The surface this nanobody covers is mostly helical: a patch of leucine, isoleucine, methionine and tyrosine side chains, with acidic residues along its edge. It belongs to a transposon-transfer assisting protein from Bacillota. Every structure and outcome described here is a computed prediction, with no experimental check.

The target sequence: MMEFTHDEKILILIYQTGTRKDLIETLEQMKAQLDYDETELKEMSESLLLKLNRMSDKEFDGLCFYPDI

The starting nanobody: QVQLVESGGGLVQTGGSLRLSCAASGRTVRIALVGWFRQAPGKEREFVSSIFWVNRNTFYANSVKGRFTISRDNAKNTVYLQMNSLKAEDTAVYYCAALTVLRLLSGLPDEYDYWGQGTQVTVSS

The two are predicted to dock like this:
């Protein structure tokens, strides 16, 4: 099972609109808009994108996200 | 820095409608969530509605469900609150507020990072 950190789960809550591919596209678009000094959000987004790119659509669709907010 | 400016308040009769706008500017990529709050004289500020900035999932206080609709225009970085079937008890100063991604990640989401100056809504019979 692919593990996401707490921070990565929150990013998914914020940016997920449907499929794994939609989430990847949204994160890439957000990352491209970051200024050079927004390194924390950039690094978190890159970590999540690596995990999303390594998983299949089926693996992603099987996950349940209940962030602890 | 994120700046928020509310507009669209005014005087309206009961049963009427009003649309509030919250224009966001600055580093809007930082925004996770925008909320509307209101405060009537002598009362505590209360939650009205919120919308996730990107995926646009929405939330409403029970007192406004079915009457108010929150939405976002991606092209203008603007959040709207459409208020229909207005009642006297909706009279208040309405504030928009933004919660940043990093604030939400910190686990202390009970305090929004940026606030507008407010817009008065007055509902008269």

Residues are numbered sequentially along each chain, not by an antibody scheme. At the start, the binder's CDR1 loop forms salt bridges with the target's Asp35, Asp37 and Glu38, CDR2 meets the stretch from Leu13 to Gln16, and CDR3 lays hydrophobic side chains against Ile10, Ile14 and Met44. Each variant is made from, and compared with, the best design so far, called the parent sequence.

## Variant 1: A32L/L104T

Put simply, A32L/L104T is predicted to make this binder stick far less tightly, and it is dropped. In the parent, the binder's Ala32 (CDR1) and Leu104 (CDR3) both rest on the target's Ile14, with Leu104 also reaching Ile10. The variant cannot be placed reliably, so its contacts are unknown. Crowding at 32, lost hydrophobic surface at 104, or both could be responsible.

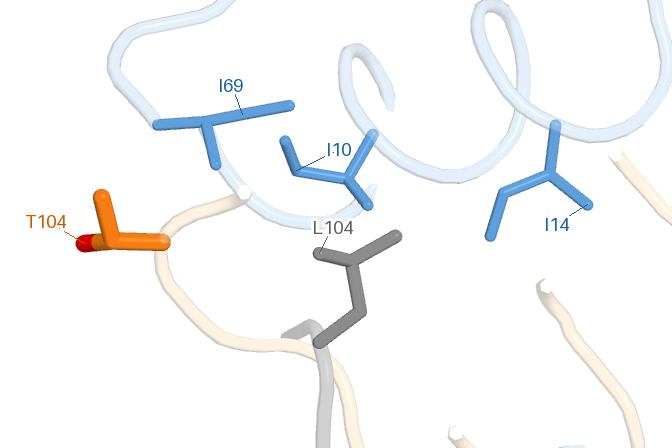
L104T laid onto the parent's pose, with the old side chain gray, the new one orange, and target residues Ile10, Ile14 and Ile69 blue. The close-ups each come from a single predicted structure, whose polar contacts are dashed; the text follows the consensus of the predictions, so the two can differ.

## Variant 2: L102P

Predicted binding after L102P is weaker, so leucine stays. In CDR3, Leu102 lies against the target's Glu40, whereas proline finds no lasting contact. Its ring has less reach and restricts the backbone, either of which may matter here.

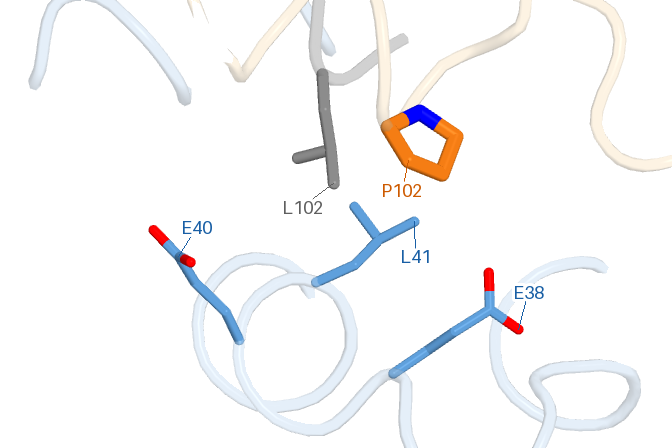
L102P with target residues Glu38, Glu40 and Leu41.

## Variant 3: V54D/L105G

The short version for V54D/L105G: much worse predicted binding, and the parent stands. The binder's Val54 (CDR2) normally sits against the target's Tyr15, and Leu105 (CDR3) against Asp7, Ile10 and Met44. No trustworthy arrangement emerges for the variant. Putting a charge beside an aromatic ring and deleting a hydrophobic side chain are both plausible costs, but they cannot be separated here.

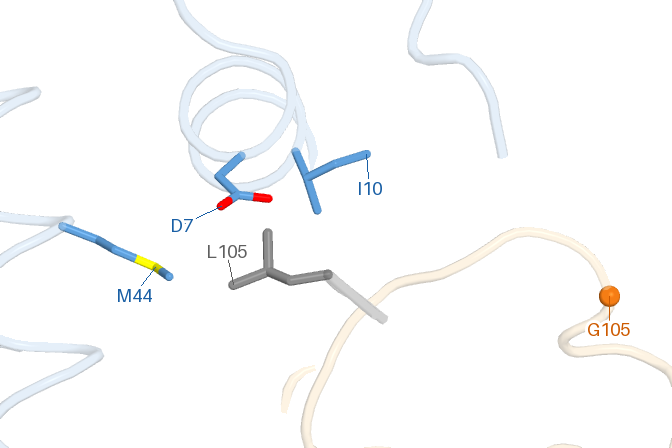
L105G laid onto the parent's pose, with target residues Asp7, Ile10 and Met44.

## Variant 4: L104I

When L104I is introduced, the modelled complex is about as tight as before, and the parent is retained. Isoleucine meets the target's Ile10 and Ile14 just as leucine does, suggesting that this spot tolerates a differently branched hydrophobic side chain.

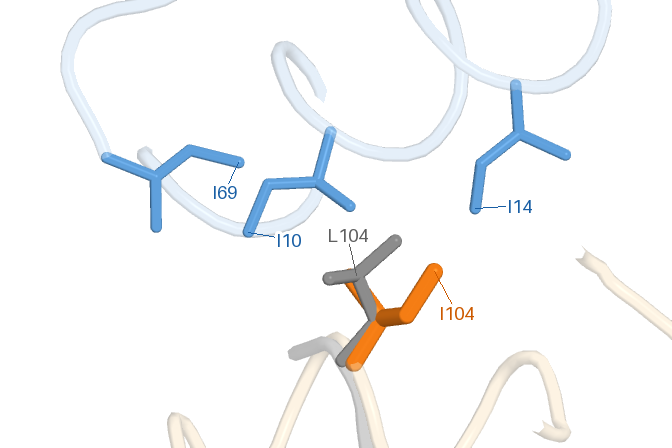
L104I with target residues Ile10, Ile14 and Ile69.

## Variant 5: R56G

In terms of predicted binding, R56G is neither a gain nor a loss, and it is not carried forward. Neither arginine nor glycine at this CDR2 position holds a contact with the target, which probably explains why so large a chemical change matters so little.

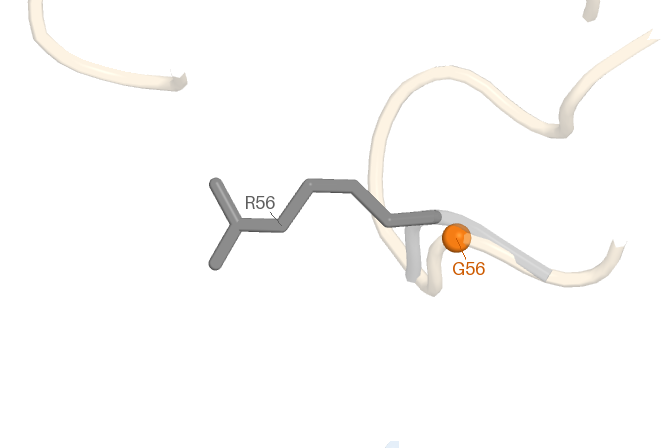
R56G, with no target residue close enough to be drawn.

## Variant 6: R30L

Put simply, R30L is expected to make the binder stick more tightly, and it joins the parent sequence. In CDR1, Arg30 lies against the target's Glu38 and forms a salt bridge with it. Leucine gives that up and only grazes Leu34 and Glu38, so the contacts alone do not explain the gain. One possibility is that the salt bridge, competing with water, is worth little, while leucine suits the nonpolar surface nearby.

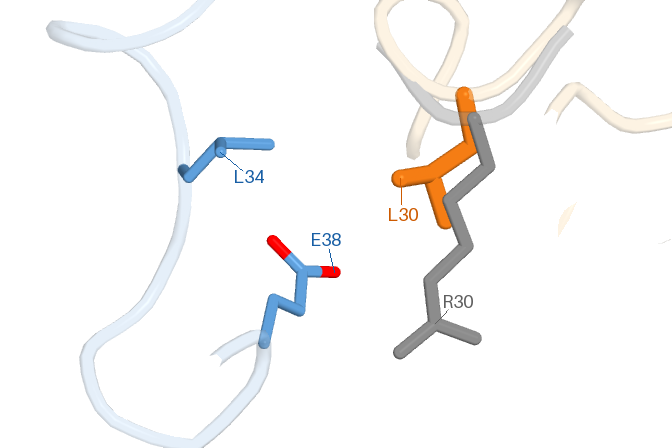
R30L with target residues Leu34 and Glu38.

## Variant 7: L102R

Binding after L102R is computed to be weaker, and Leu102 is kept. Arginine might seem a natural partner for the target's Glu40, but it only brushes the residue that leucine rests against, and no salt bridge forms. A new contact between the binder's Phe52 and the target's Ile69 is not enough to compensate.

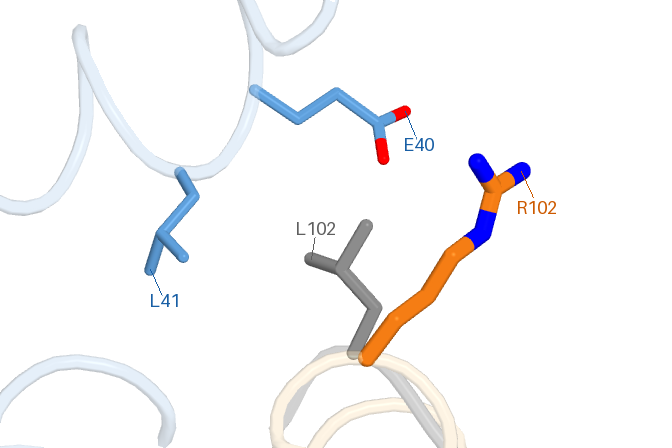
L102R with target residues Glu40 and Leu41.

## Variant 8: V29M

The short version for V29M: better predicted binding, and a new parent sequence. In CDR1, Val29 touches the target's Met30 and Gln33. Methionine keeps those contacts, extends to the target's Gln29, and makes backbone hydrogen bonds to Tyr15 and Gln33.

Its binder neighbors also engage: Arg27 leans on the target's Gln33, the Thr28 backbone hydrogen-bonds to that same residue, and Leu30 meets the target's Met30. CDR2 loosens, as Phe52 leaves the target's Leu13 and Asn55 loses its hydrogen bonds to the backbone of Ile14 and Gln16. The longer, flexible side chain seems to seat CDR1 well enough to outweigh those losses.

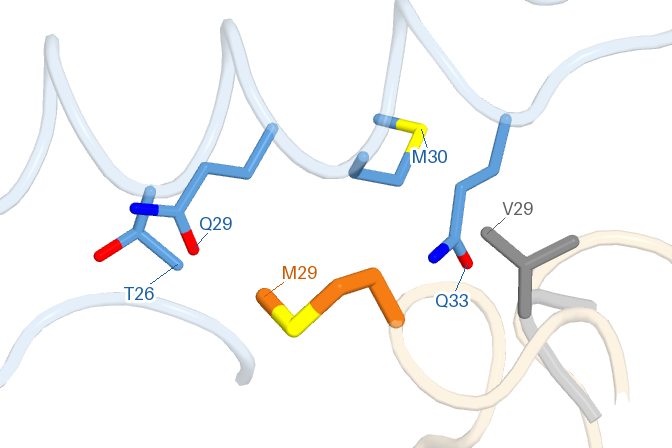
V29M with target residues Thr26, Gln29, Met30 and Gln33.

## Variant 9: L30I/A32V

When L30I/A32V is introduced, predicted binding hardly changes, and neither mutation is adopted. The binder's Leu30 sits against the target's Met30 and Leu34, while isoleucine only skims these, along with Tyr15 and Gln33. Valine at 32 keeps alanine's contact with the target's Ile14, and the binder's Asn55 loses its hydrogen bond to Leu13. Together, these modest nonpolar swaps appear tolerable.

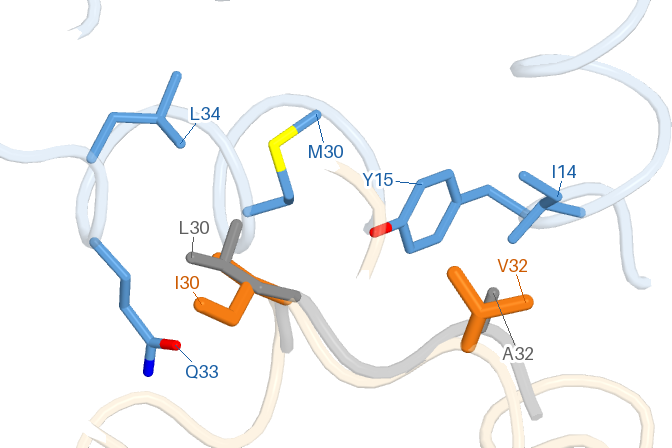
L30I/A32V with target residues Ile14, Tyr15, Met30, Gln33 and Leu34.

## Variant 10: T28A/N55M

In terms of computed binding, T28A/N55M is a step backward, so the parent stays. Alanine at binder position 28 preserves the hydrogen bond to the target's Gln33, which comes from the main chain. Methionine at 55 trades a hydrogen bond to the backbone of the target's Leu13 for simple contact with that residue. That is the more visible change, but losing threonine's side chain could also contribute.

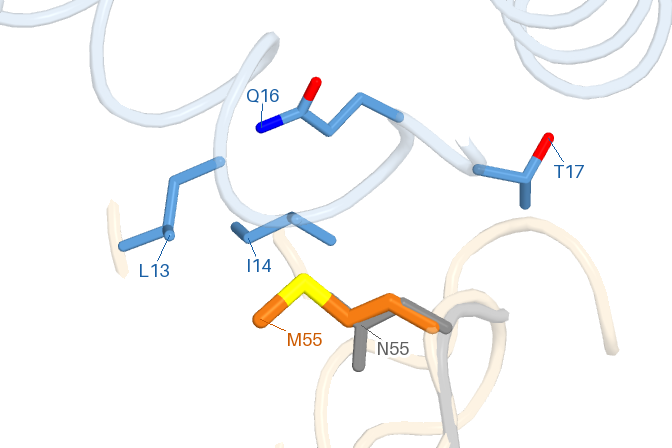
N55M with target residues Leu13, Ile14, Gln16 and Thr17.

## Variant 11: A32M

Put simply, A32M loosens the binder's predicted grip and is set aside. Methionine still touches the target's Ile14, but in CDR3, Leu104 loses Ile14, and Leu105 loses Ile10 and Leu11. A long side chain at 32 may act as a wedge that holds CDR3 off the helix.

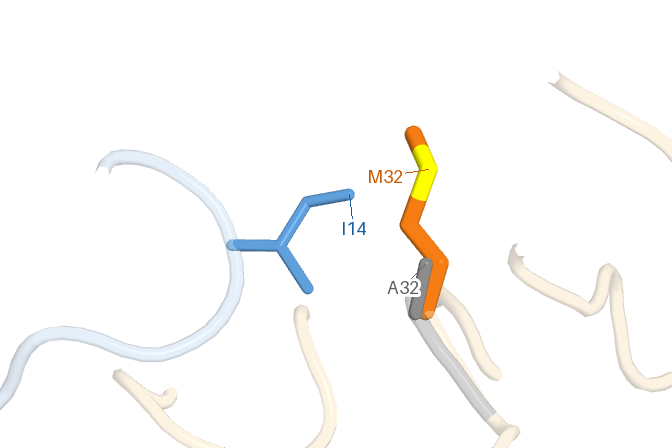
A32M with target residue Ile14.

## Variant 12: A32N/L105I

Modelled binding after A32N/L105I is weaker, leaving the parent unchanged. Asparagine at 32 stays against the target's Ile14, bringing a polar amide to a nonpolar partner. Isoleucine at 105 keeps the target's Asp7 but exchanges Ile10 and Leu11 for Met44. The binder also loses Asn55's hydrogen bond to Leu13 and Leu104's contact with Ile14. Either mutation could be behind the poorer coverage of this helix.

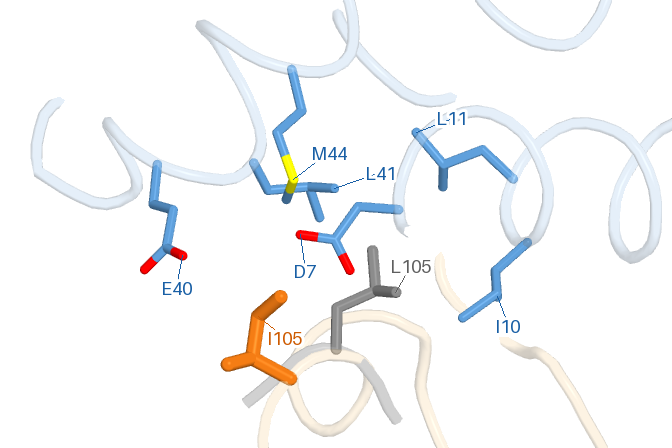
L105I with target residues Asp7, Ile10, Leu11, Glu40, Leu41 and Met44.

## Variant 13: R27Y/T28N

The short version for R27Y/T28N: binding is expected to be worse, and the pair is discarded. The binder's Arg27 forms salt bridges with the target's Asp35 and Glu38, lies against Gln33 and hydrogen-bonds to its backbone. Uncharged tyrosine keeps none of this, and asparagine at 28 reduces a backbone hydrogen bond with Gln33 to a glancing touch.

Elsewhere, the binder's Met29 reaches the target's Thr26, Phe52 regains Leu13, and Asn55 bonds again to the Ile14 backbone, while Leu105 loses Leu11. The lost polar network in CDR1 is the likeliest cause, though neither mutation is tested alone.

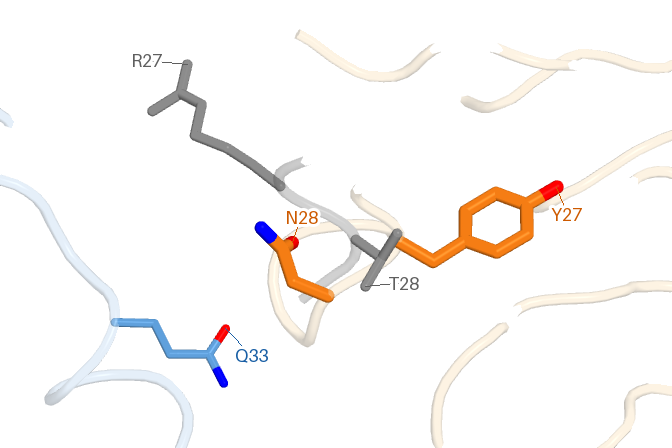
R27Y/T28N with target residue Gln33, the old binder laid onto the new pose.

## Variant 14: G26S

When G26S is introduced, the complex is predicted to be about as tight, and glycine remains. In CDR1, Gly26 only just reaches the target's Gln33, and serine makes no persistent contact. The binder's Arg27 also stops leaning on Gln33, apparently at little cost.

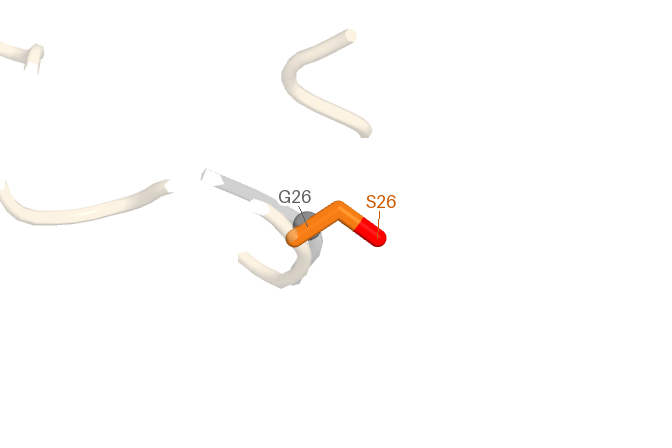
G26S, with no target residue near enough to be drawn.

## Variant 15: N55P/L105F

In terms of predicted binding, N55P/L105F is an improvement, and both mutations enter the parent sequence. Proline at 55 replaces the hydrogen bond to the target's Leu13 backbone with a nonpolar contact to Ile14. Phenylalanine at 105 keeps leucine's contacts with the target's Asp7, Ile10 and Leu11 and adds Leu41 and Met44. Meanwhile, the binder's Leu102 lets go of Leu41, and Leu104 of Ile14. The broad aromatic ring seems well suited to spanning these helices, although proline may share the credit.

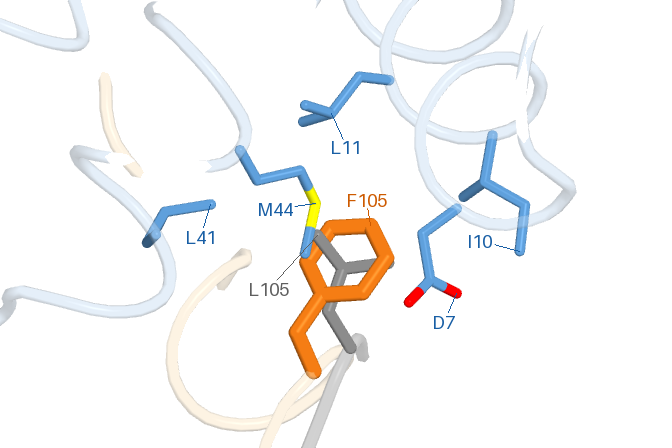
L105F with target residues Asp7, Ile10, Leu11, Leu41 and Met44.

## Variant 16: F105N

Put simply, F105N is predicted to make the binder stick less tightly, so phenylalanine stays. Asparagine gives up all of the ring's contacts and rests on the target's Glu40 instead, while the binder's Leu104 picks up Leu11. A small polar side chain appears to be a poor substitute on this largely hydrophobic patch.

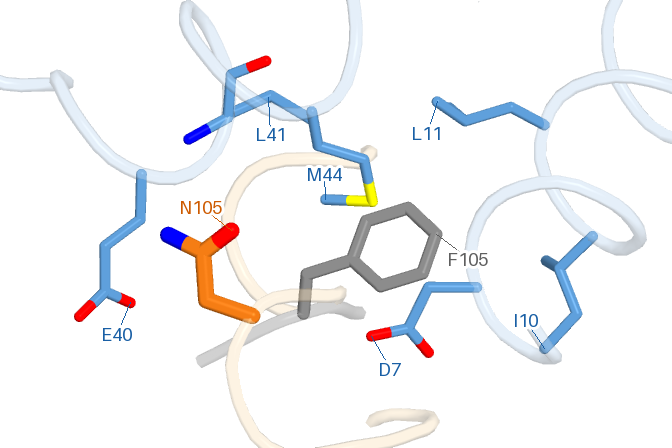
F105N with target residues Asp7, Ile10, Leu11, Glu40, Leu41 and Met44.

## The resulting design

The best design carries V29M/R30L/N55P/L105F. It is predicted to bind far better than the starting nanobody, and its interface is modelled with confidence.

Its sequence: QVQLVESGGGLVQTGGSLRLSCAASGRTMLIALVGWFRQAPGKEREFVSSIFWVPRNTFYANSVKGRFTISRDNAKNTVYLQMNSLKAEDTAVYYCAALTVLRLFSGLPDEYDYWGQGTQVTVSS

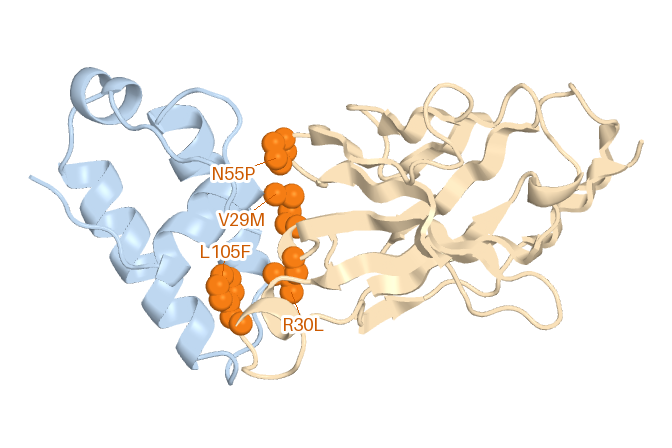
The whole final complex, with the target pale blue, the binder pale orange, and the side chains that differ from the start as orange spheres.

## What this target wants

The predictions favor hydrophobic coverage of the helices, with polar contacts at the edge. In CDR1, that means methionine at 29 against the target's Gln29, Met30 and Gln33, and leucine rather than arginine at 30. Arg27 looks worth keeping for its salt bridges to the target's Asp35 and Glu38, as do the loop's backbone hydrogen bonds to Gln33.

In CDR3, they favor phenylalanine at 105, reaching from the target's Ile10 and Leu11 to Leu41 and Met44, with leucine at 102 and leucine or isoleucine at 104. Around the target's Ile14 and Tyr15, the best design uses compact nonpolar residues: Ala32, Val54, Pro55 and Val101. Binder positions 26 and 56 seem to matter little.

The predictions argue against a long side chain at 32, proline or arginine at 102, and a small polar residue at 105. Aspartate at 54, threonine at 104, asparagine at 32 and glycine or isoleucine at 105 also call for caution, though each appears only alongside another mutation.